Client: My target is an iron-sulfur cluster assembly accessory protein from Candidatus Methanollivieraceae.

Target sequence: MVTVTNRAADEIKKILEEEGKEDRLLRIYLAEVDYNGPRYALKLEKGISEDDVKVERNGIGVVFERSLEIELKESQIDYIDDSCGSGFAVRDQNVGGCGYNCGSCGRC

Starting minibinder: SPPRFRFRFRSDGREVEFNLFVGPYVGLVRDDDDHLAIFLAIKDPELRAEIEASLRRFLAEHGFDVEFYEERGRRFARVRRQ

A model of the two together, with the target as the first chain:
């Protein structure tokens, strides 16, 4: 099932606490699809519908459309902070293989 | 390869879709009831300025104002109807 790393959860909690918005849920939704596959985006919002799945991960309420459950099964929400940049990311936990870019390790 | 970005945004019954993607990263949007707050986690100041200028221009074209601010070491864009 979808996961939220400790680092991502910590950053989200800080963002929510700053304005007293702890009742917001982290929505994962399909933003676009291209030749590399689907790309997901993140939103902190209230409310869910009958078509949503809600789970709790690392103290964060996570919601997404039921139709995405299988697609998101191995997905991970992370906060990456390296020399190239930082931010939230939605990635497949089972993304294996190391291409040329992965083999250059630690370089953007 | 250079960062790529796309804006996707929905607010207050008006739906203007844009998403902020910078390389592998995605912007986080927080719904604050009377506005949206977009978390901008971009370290490179030149890229940040470029993205912020583009975001302001795009939002203005769609009837939204944006204010960029920093709170507790994090950069946000506050988005409201013009």
């Amino acid at each position: 099932m979808v996961t939220v790393t400790n680092r991502a959860a910590d950053e989200i909690k800080k963002i929510l606490e700053e304005e007293g918005k702890e009742d917001r849920l982290l929505r994962i939704y399909l933003a676009e699809v291209d030749y590399n596959g689907p790309r997901y985006a993140l939103k902190l919002e209230k409310g869910i519908s009958e078509d949503d799945v809600k789970v709790e991960r690392n103290g964060i309420g996570v919601v997404f459309e039921r139709s995405l459950e299988i697609e998101l099964k191995e997905s991970q929400i992370d906060y990456i902070d390296d020399s190239c940049g930082s931010g939230f990311a939605v990635r497949d936990q089972n993304v294996g293989g190391c291409g040329y870019n992965c083999g250059s390790c630690g370089r953007c | 390869s250079p960062p790529r970005f796309r804006f996707r945004f929905r607010s207050d019954g008006r739906e203007v879709e844009f998403n902020l993607f910078v390389g592998p990263y995605v912007g986080l949007v927080r719904d604050d009831d009377d506005h949206l707050a977009i978390f901008l986690a971009i370290k490179d100041p030149e890229l940040r300025a470029e993205i912020e200028a583009s975001l302001r221009r795009f939002l203005a074209e769609h009837g939204f104002d944006v204010e960029f601010y920093e709170e507790r070491g994090r950069r946000f864009a506050r988005v409201r109807r013009q």

What is the site like?

Consultant: Hydrophobic target residues, including L42, L44 and F88, lie beside exposed strand edges and a helix carrying acidic E18 and E19. All structures and binding effects here are computed and would need experimental confirmation. Each candidate mutates the incumbent, the best binder so far.

Client: How would binding shift with R6K and V29F?

Consultant: It would likely weaken, so the starting design stays. Binder R6 forms a salt bridge with target E32, while binder V29 rests against target K43. The candidate has no reliable pose, leaving the cause unclear.

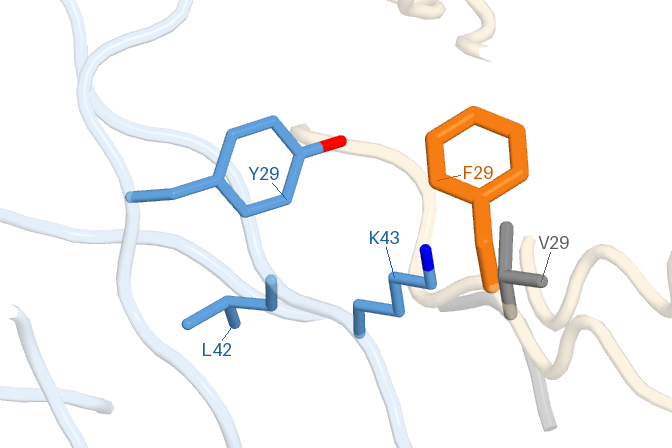
V29F beside target Y29, L42 and K43, with the old side chain gray, the new orange and target residues blue. Each close-up shows one of several predicted models, with close polar atoms joined by dashes; the text follows the consensus of the predictions, so the two can differ.

Client: Characterise the effect of R72N.

Consultant: Favourable: predicted binding improves, and this becomes the incumbent. The binder's loop arginine only leans against target E18. Asparagine keeps that contact and adds a hydrogen bond, suggesting its shorter polar side chain suits the spacing.

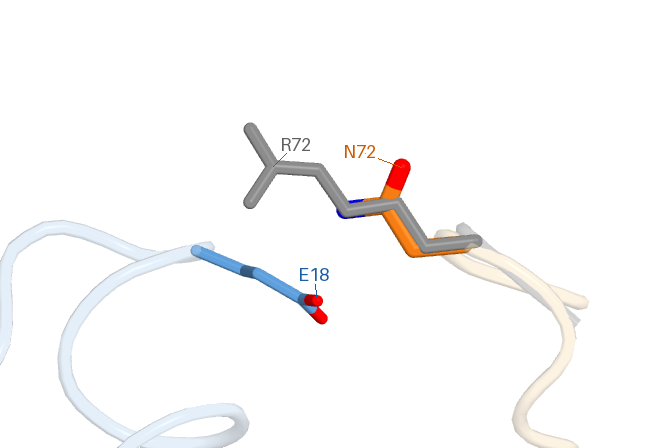
R72N beside target E18.

Client: Is the R8Q, E17R, V26T variant predicted to bind better?

Consultant: No, predicted worse. Binder Q8 gains a hydrogen bond to target A31's backbone, and binder R17 meets target Y29, though near positive R27 and K43. Binder T26 keeps its backbone bond but loses valine's packing against target A41, L42 and F88. A hydroxyl may suit that greasy patch poorly.

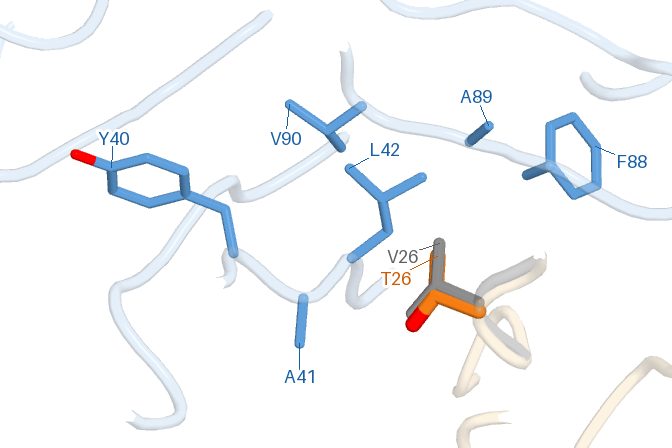
V26T among target A41, L42 and F88.

Client: Describe the change in predicted affinity from P24H and V26T.

Consultant: It falls sharply, and no dependable pose emerges. Binder P24 only grazes the target, whereas V26 is well seated. Threonine is again a suspect, but is never tried alone.

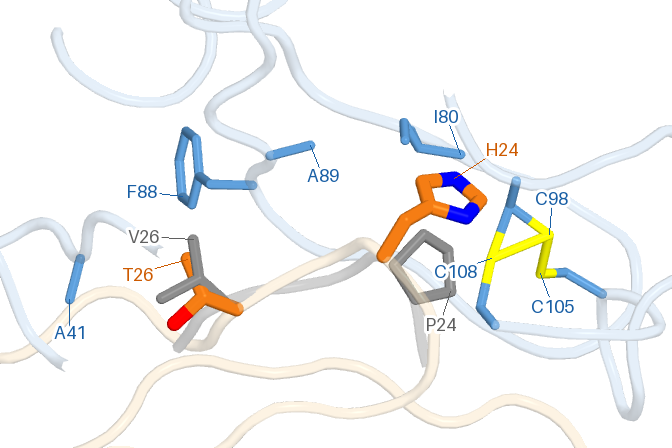
V26T and P24H near target A41, I80 and F88.

Client: How would binding shift with E17R and A41P?

Consultant: It would probably strengthen, and both carry forward. Binder R17 lies against target Y29, which glutamate hardly reaches. Binder P41 gives up alanine's packing and backbone bond with target S86. Better aromatic contact or a stiffer loop might outweigh that loss.

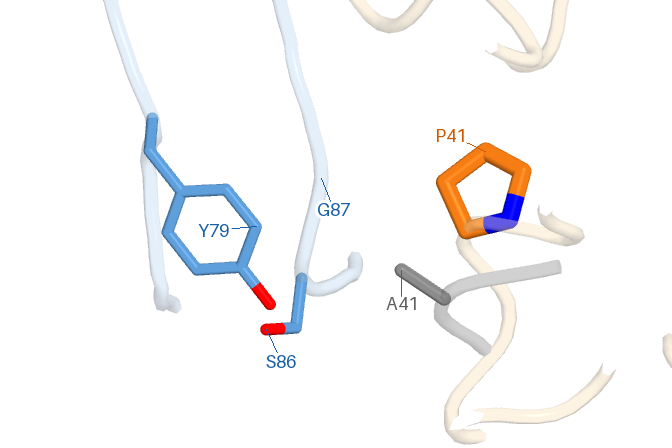
A41P near target Y79, S86 and G87.

Client: Characterise R6K, R17M and V26I together.

Consultant: Very unfavourable: predicted binding suffers greatly. They alter the binder's salt bridge to target E32, its contact with target Y29 and its fit against target F88. Isoleucine might crowd valine's niche, but no trustworthy pose supports that guess.

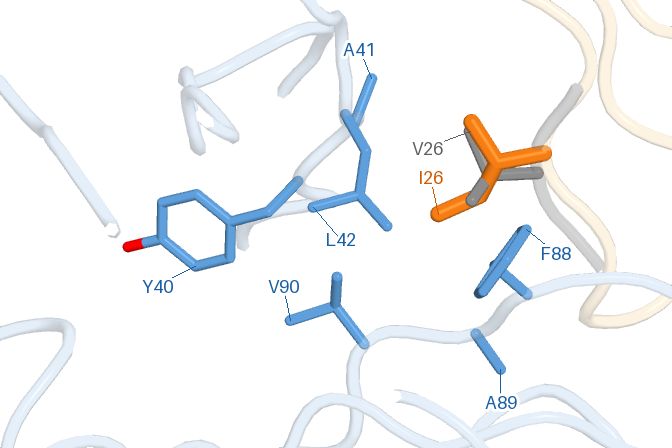
V26I among target A41, L42 and F88.

Client: Is R8K, E15K, F39S predicted to be the better binder?

Consultant: No, predicted far worse. Binder K8 preserves the salt bridge to target E32, and E15K removes a repulsion with target E45. Binder S39, however, loses phenylalanine's contacts with target Y79, G87 and F88, making the missing ring the likeliest cause.

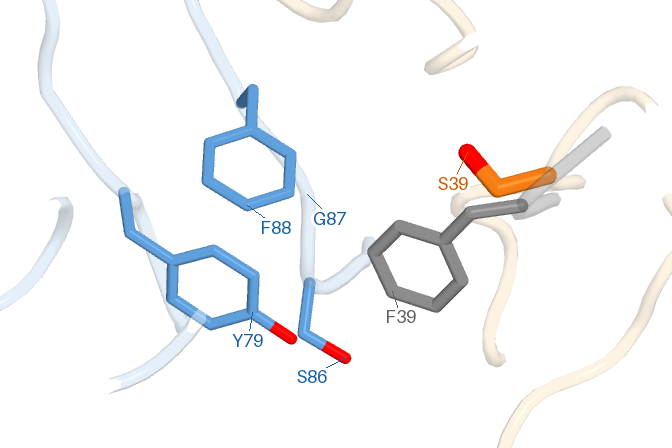
F39S near target Y79, G87 and F88.

Client: What happens to predicted affinity with P41A and F76Y?

Consultant: It drops steeply. Binder A41 recovers its backbone bond with target S86, but binder Y76 loses phenylalanine's contact with target I15 and merely brushes E19. Lost hydrophobic contact, a looser loop or both could be responsible.

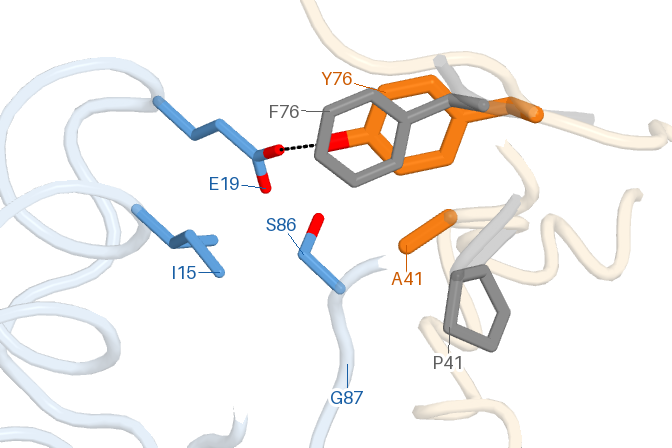
P41A and F76Y with target I15, E19 and S86.

Client: How would binding respond to F21E, L28M and P41L?

Consultant: It would likely weaken greatly, with no credible pose. Binder F21 covers target A31, R39 and Y40, while binder L28 nestles against target L42, L44 and F88. Replacing a ring with a charge could be costly, though the two loop mutations may contribute.

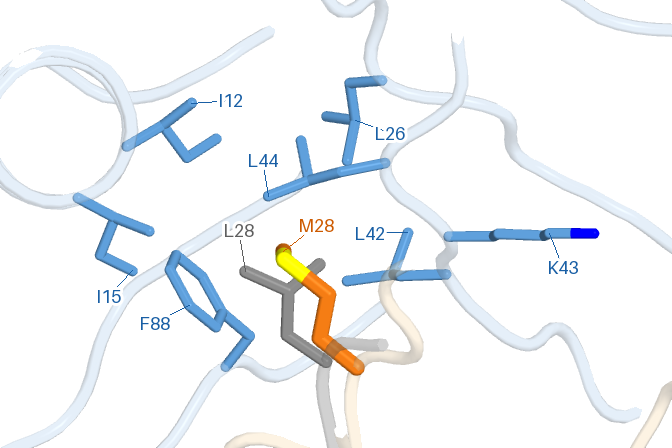
L28M among target L42, L44 and F88.

Client: Characterise the effect of R30F and D31E.

Consultant: Strongly unfavourable, by prediction. Binder F30 still touches target I15 but loses arginine's hydrogen bond to its backbone. Binder E31 gains a salt bridge with target K43, yet sits near negative E45 and loses backbone-mediated bonds to target R24 and L44. Those bonds may position this binder strand.

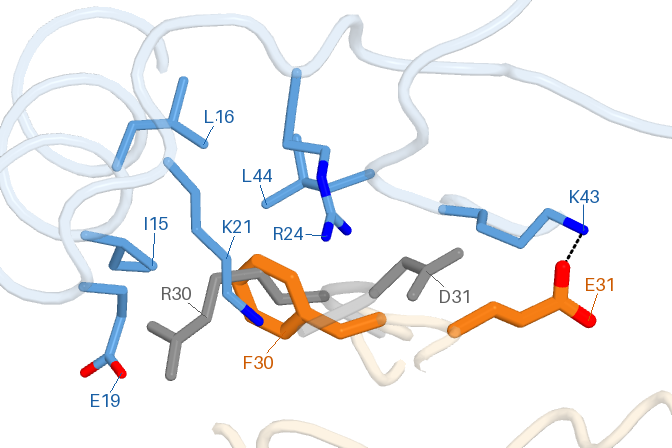
R30F and D31E near target I15, R24, K43 and L44.

Client: Is the R8Q, P24H, E71R variant predicted to bind better?

Consultant: Yes, predicted better, and it becomes the incumbent. Binder R71 replaces repulsion from target E18 and E19 with a bond to E18's backbone and a salt bridge to E19. Binder H24 adds contact with target I80 and a hydrogen bond to target D82. Binder Q8 trades a salt bridge with target E32 for a hydrogen bond. The credit cannot be divided.

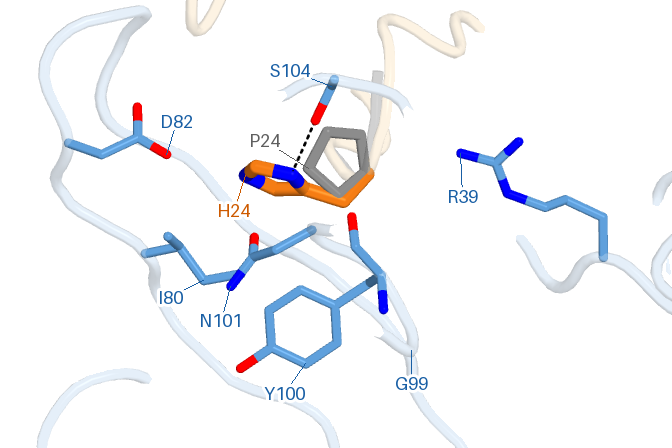
P24H near target I80, D82 and Y100.

Client: Describe predicted affinity after R6I, L28A and R30E.

Consultant: It falls heavily, and the binder cannot be placed reliably. Plausibly, isoleucine forfeits salt bridges to target E32 and D34, alanine underfills the hydrophobic patch, and glutamate repels target E19.

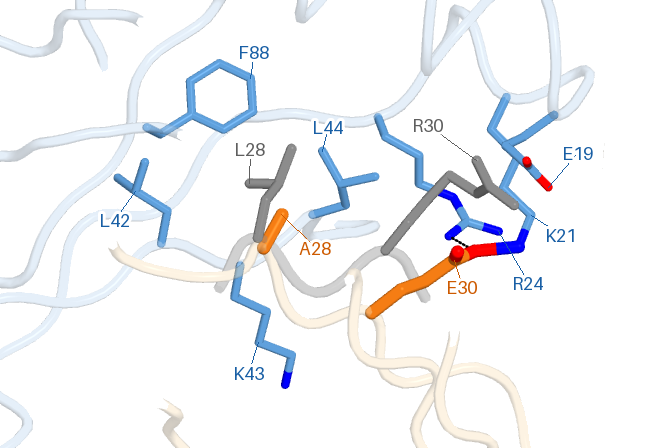
R30E and L28A near target E19, L42, L44 and F88.

Client: How would binding shift with F18Y?

Consultant: It would likely weaken a great deal. Either ring only skims target Y29. Elsewhere, binder R30 loses its bond to target I15 and its contact with L16, but the local contacts do not explain the drop.

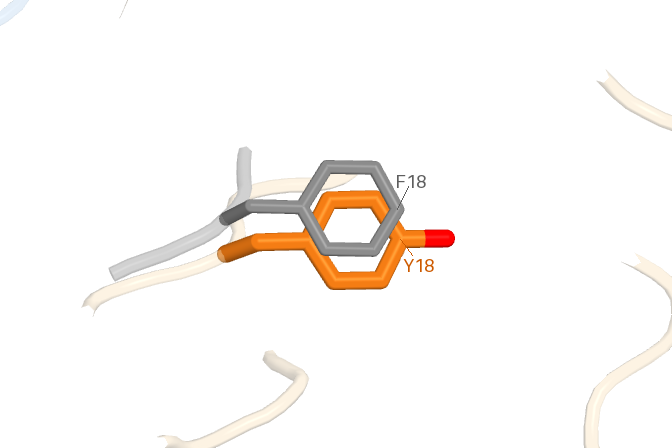
F18Y, with no target residue close enough to draw.

Client: Characterise R6Y, H24P and R71L together.

Consultant: Unfavourable: modelled binding suffers. Binder Y6 loses the salt bridges to target E32 and D34, and binder P24 the hydrogen bond to target D82. Binder L71 still touches target E18 and E19 without bonding to them. These acidic patches seem to prefer polar partners.

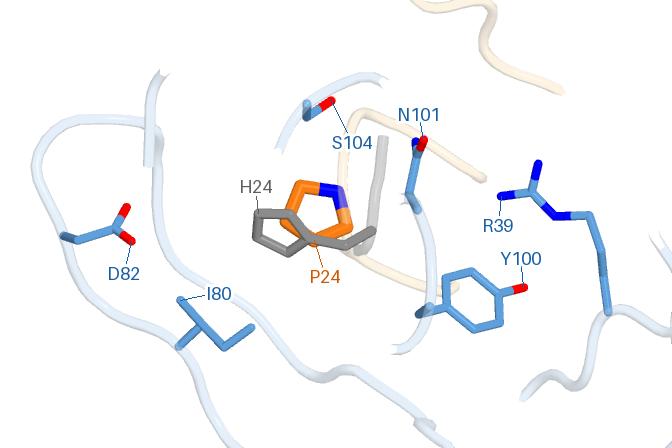
H24P near target I80, D82 and Y100.

Client: Is Q8L with I42Y predicted to bind better?

Consultant: No, predicted much worse. Binder L8 touches target A31 and E32 but loses glutamine's hydrogen bond to E32. Binder position 42 makes little contact either way. The lost bond may matter, though it hardly explains so large a decline.

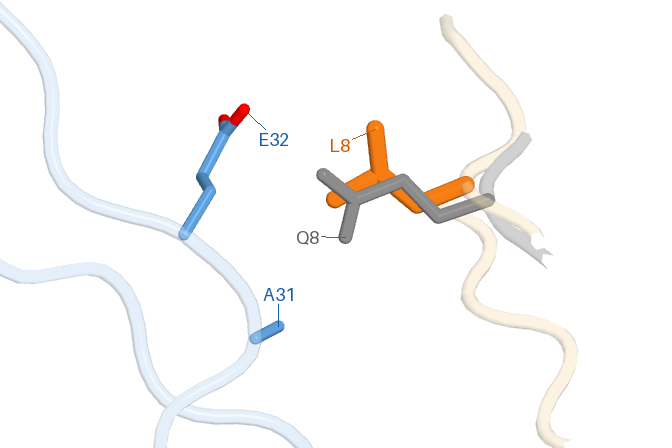
Q8L beside target A31 and E32.

Client: How does predicted affinity change with F21M, K43E and N72S?

Consultant: It falls sharply. Binder M21 loses target A31 and Y40 while gaining A41. Binder E43 loses lysine's salt bridge to target D81 and hydrogen bond to target S86. Binder S72 still bonds to target E18 but lacks asparagine's packing. Any of these losses could contribute.

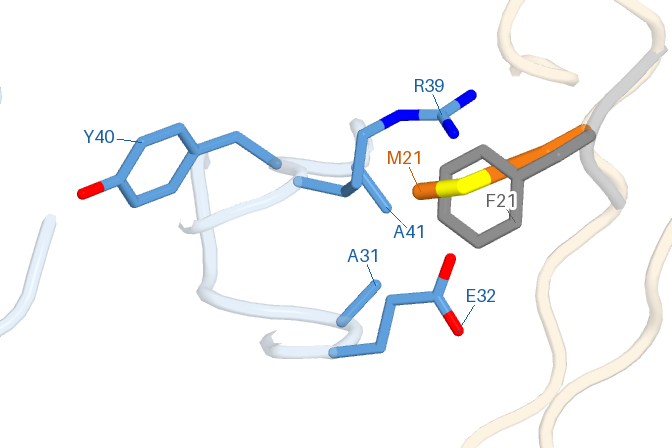
F21M near target A31, R39, Y40 and A41.

Client: Which design is best overall?

Consultant: The incumbent carrying R8Q, E17R, P24H, A41P, E71R and R72N. It is predicted to bind far better than the start, with a confidently modelled interface.

Final sequence: SPPRFRFQFRSDGREVRFNLFVGHYVGLVRDDDDHLAIFLPIKDPELRAEIEASLRRFLAEHGFDVEFYERNGRRFARVRRQ

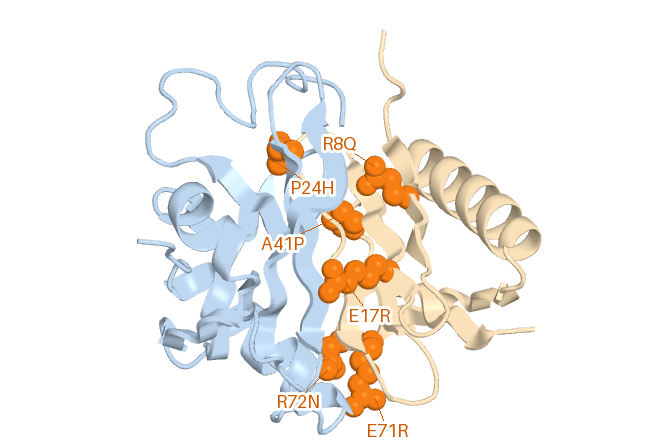
The final complex, with the target pale blue, the binder pale orange and mutated side chains as orange spheres.

Client: What does this target want from a binder?

Consultant: The predictions favour a hydrophobic centre: aliphatic binder V26 and L28 against target L42 and F88, flanked by aromatic binder F21, Y25 and F39. Binder V26, V29 and D31 add backbone bonds to the target's strands.

Around that centre, they favour positive or hydrogen-bonding side chains facing acids: binder R6 and Q8 at target E32, binder H24 and K43 at target D82 and D81, and binder R71 and N72 at target E19 and E18. Binder R30 bonds to the target helix's backbone, and binder D33 meets basic target K21, R24 and K46.

They discourage shrinking the central side chains or making them polar, replacing polar partners with hydrophobic ones, and putting tyrosine at binder position 18. Only R72N and F18Y are tried alone, so the other preferences are inferred from contacts and combined mutations.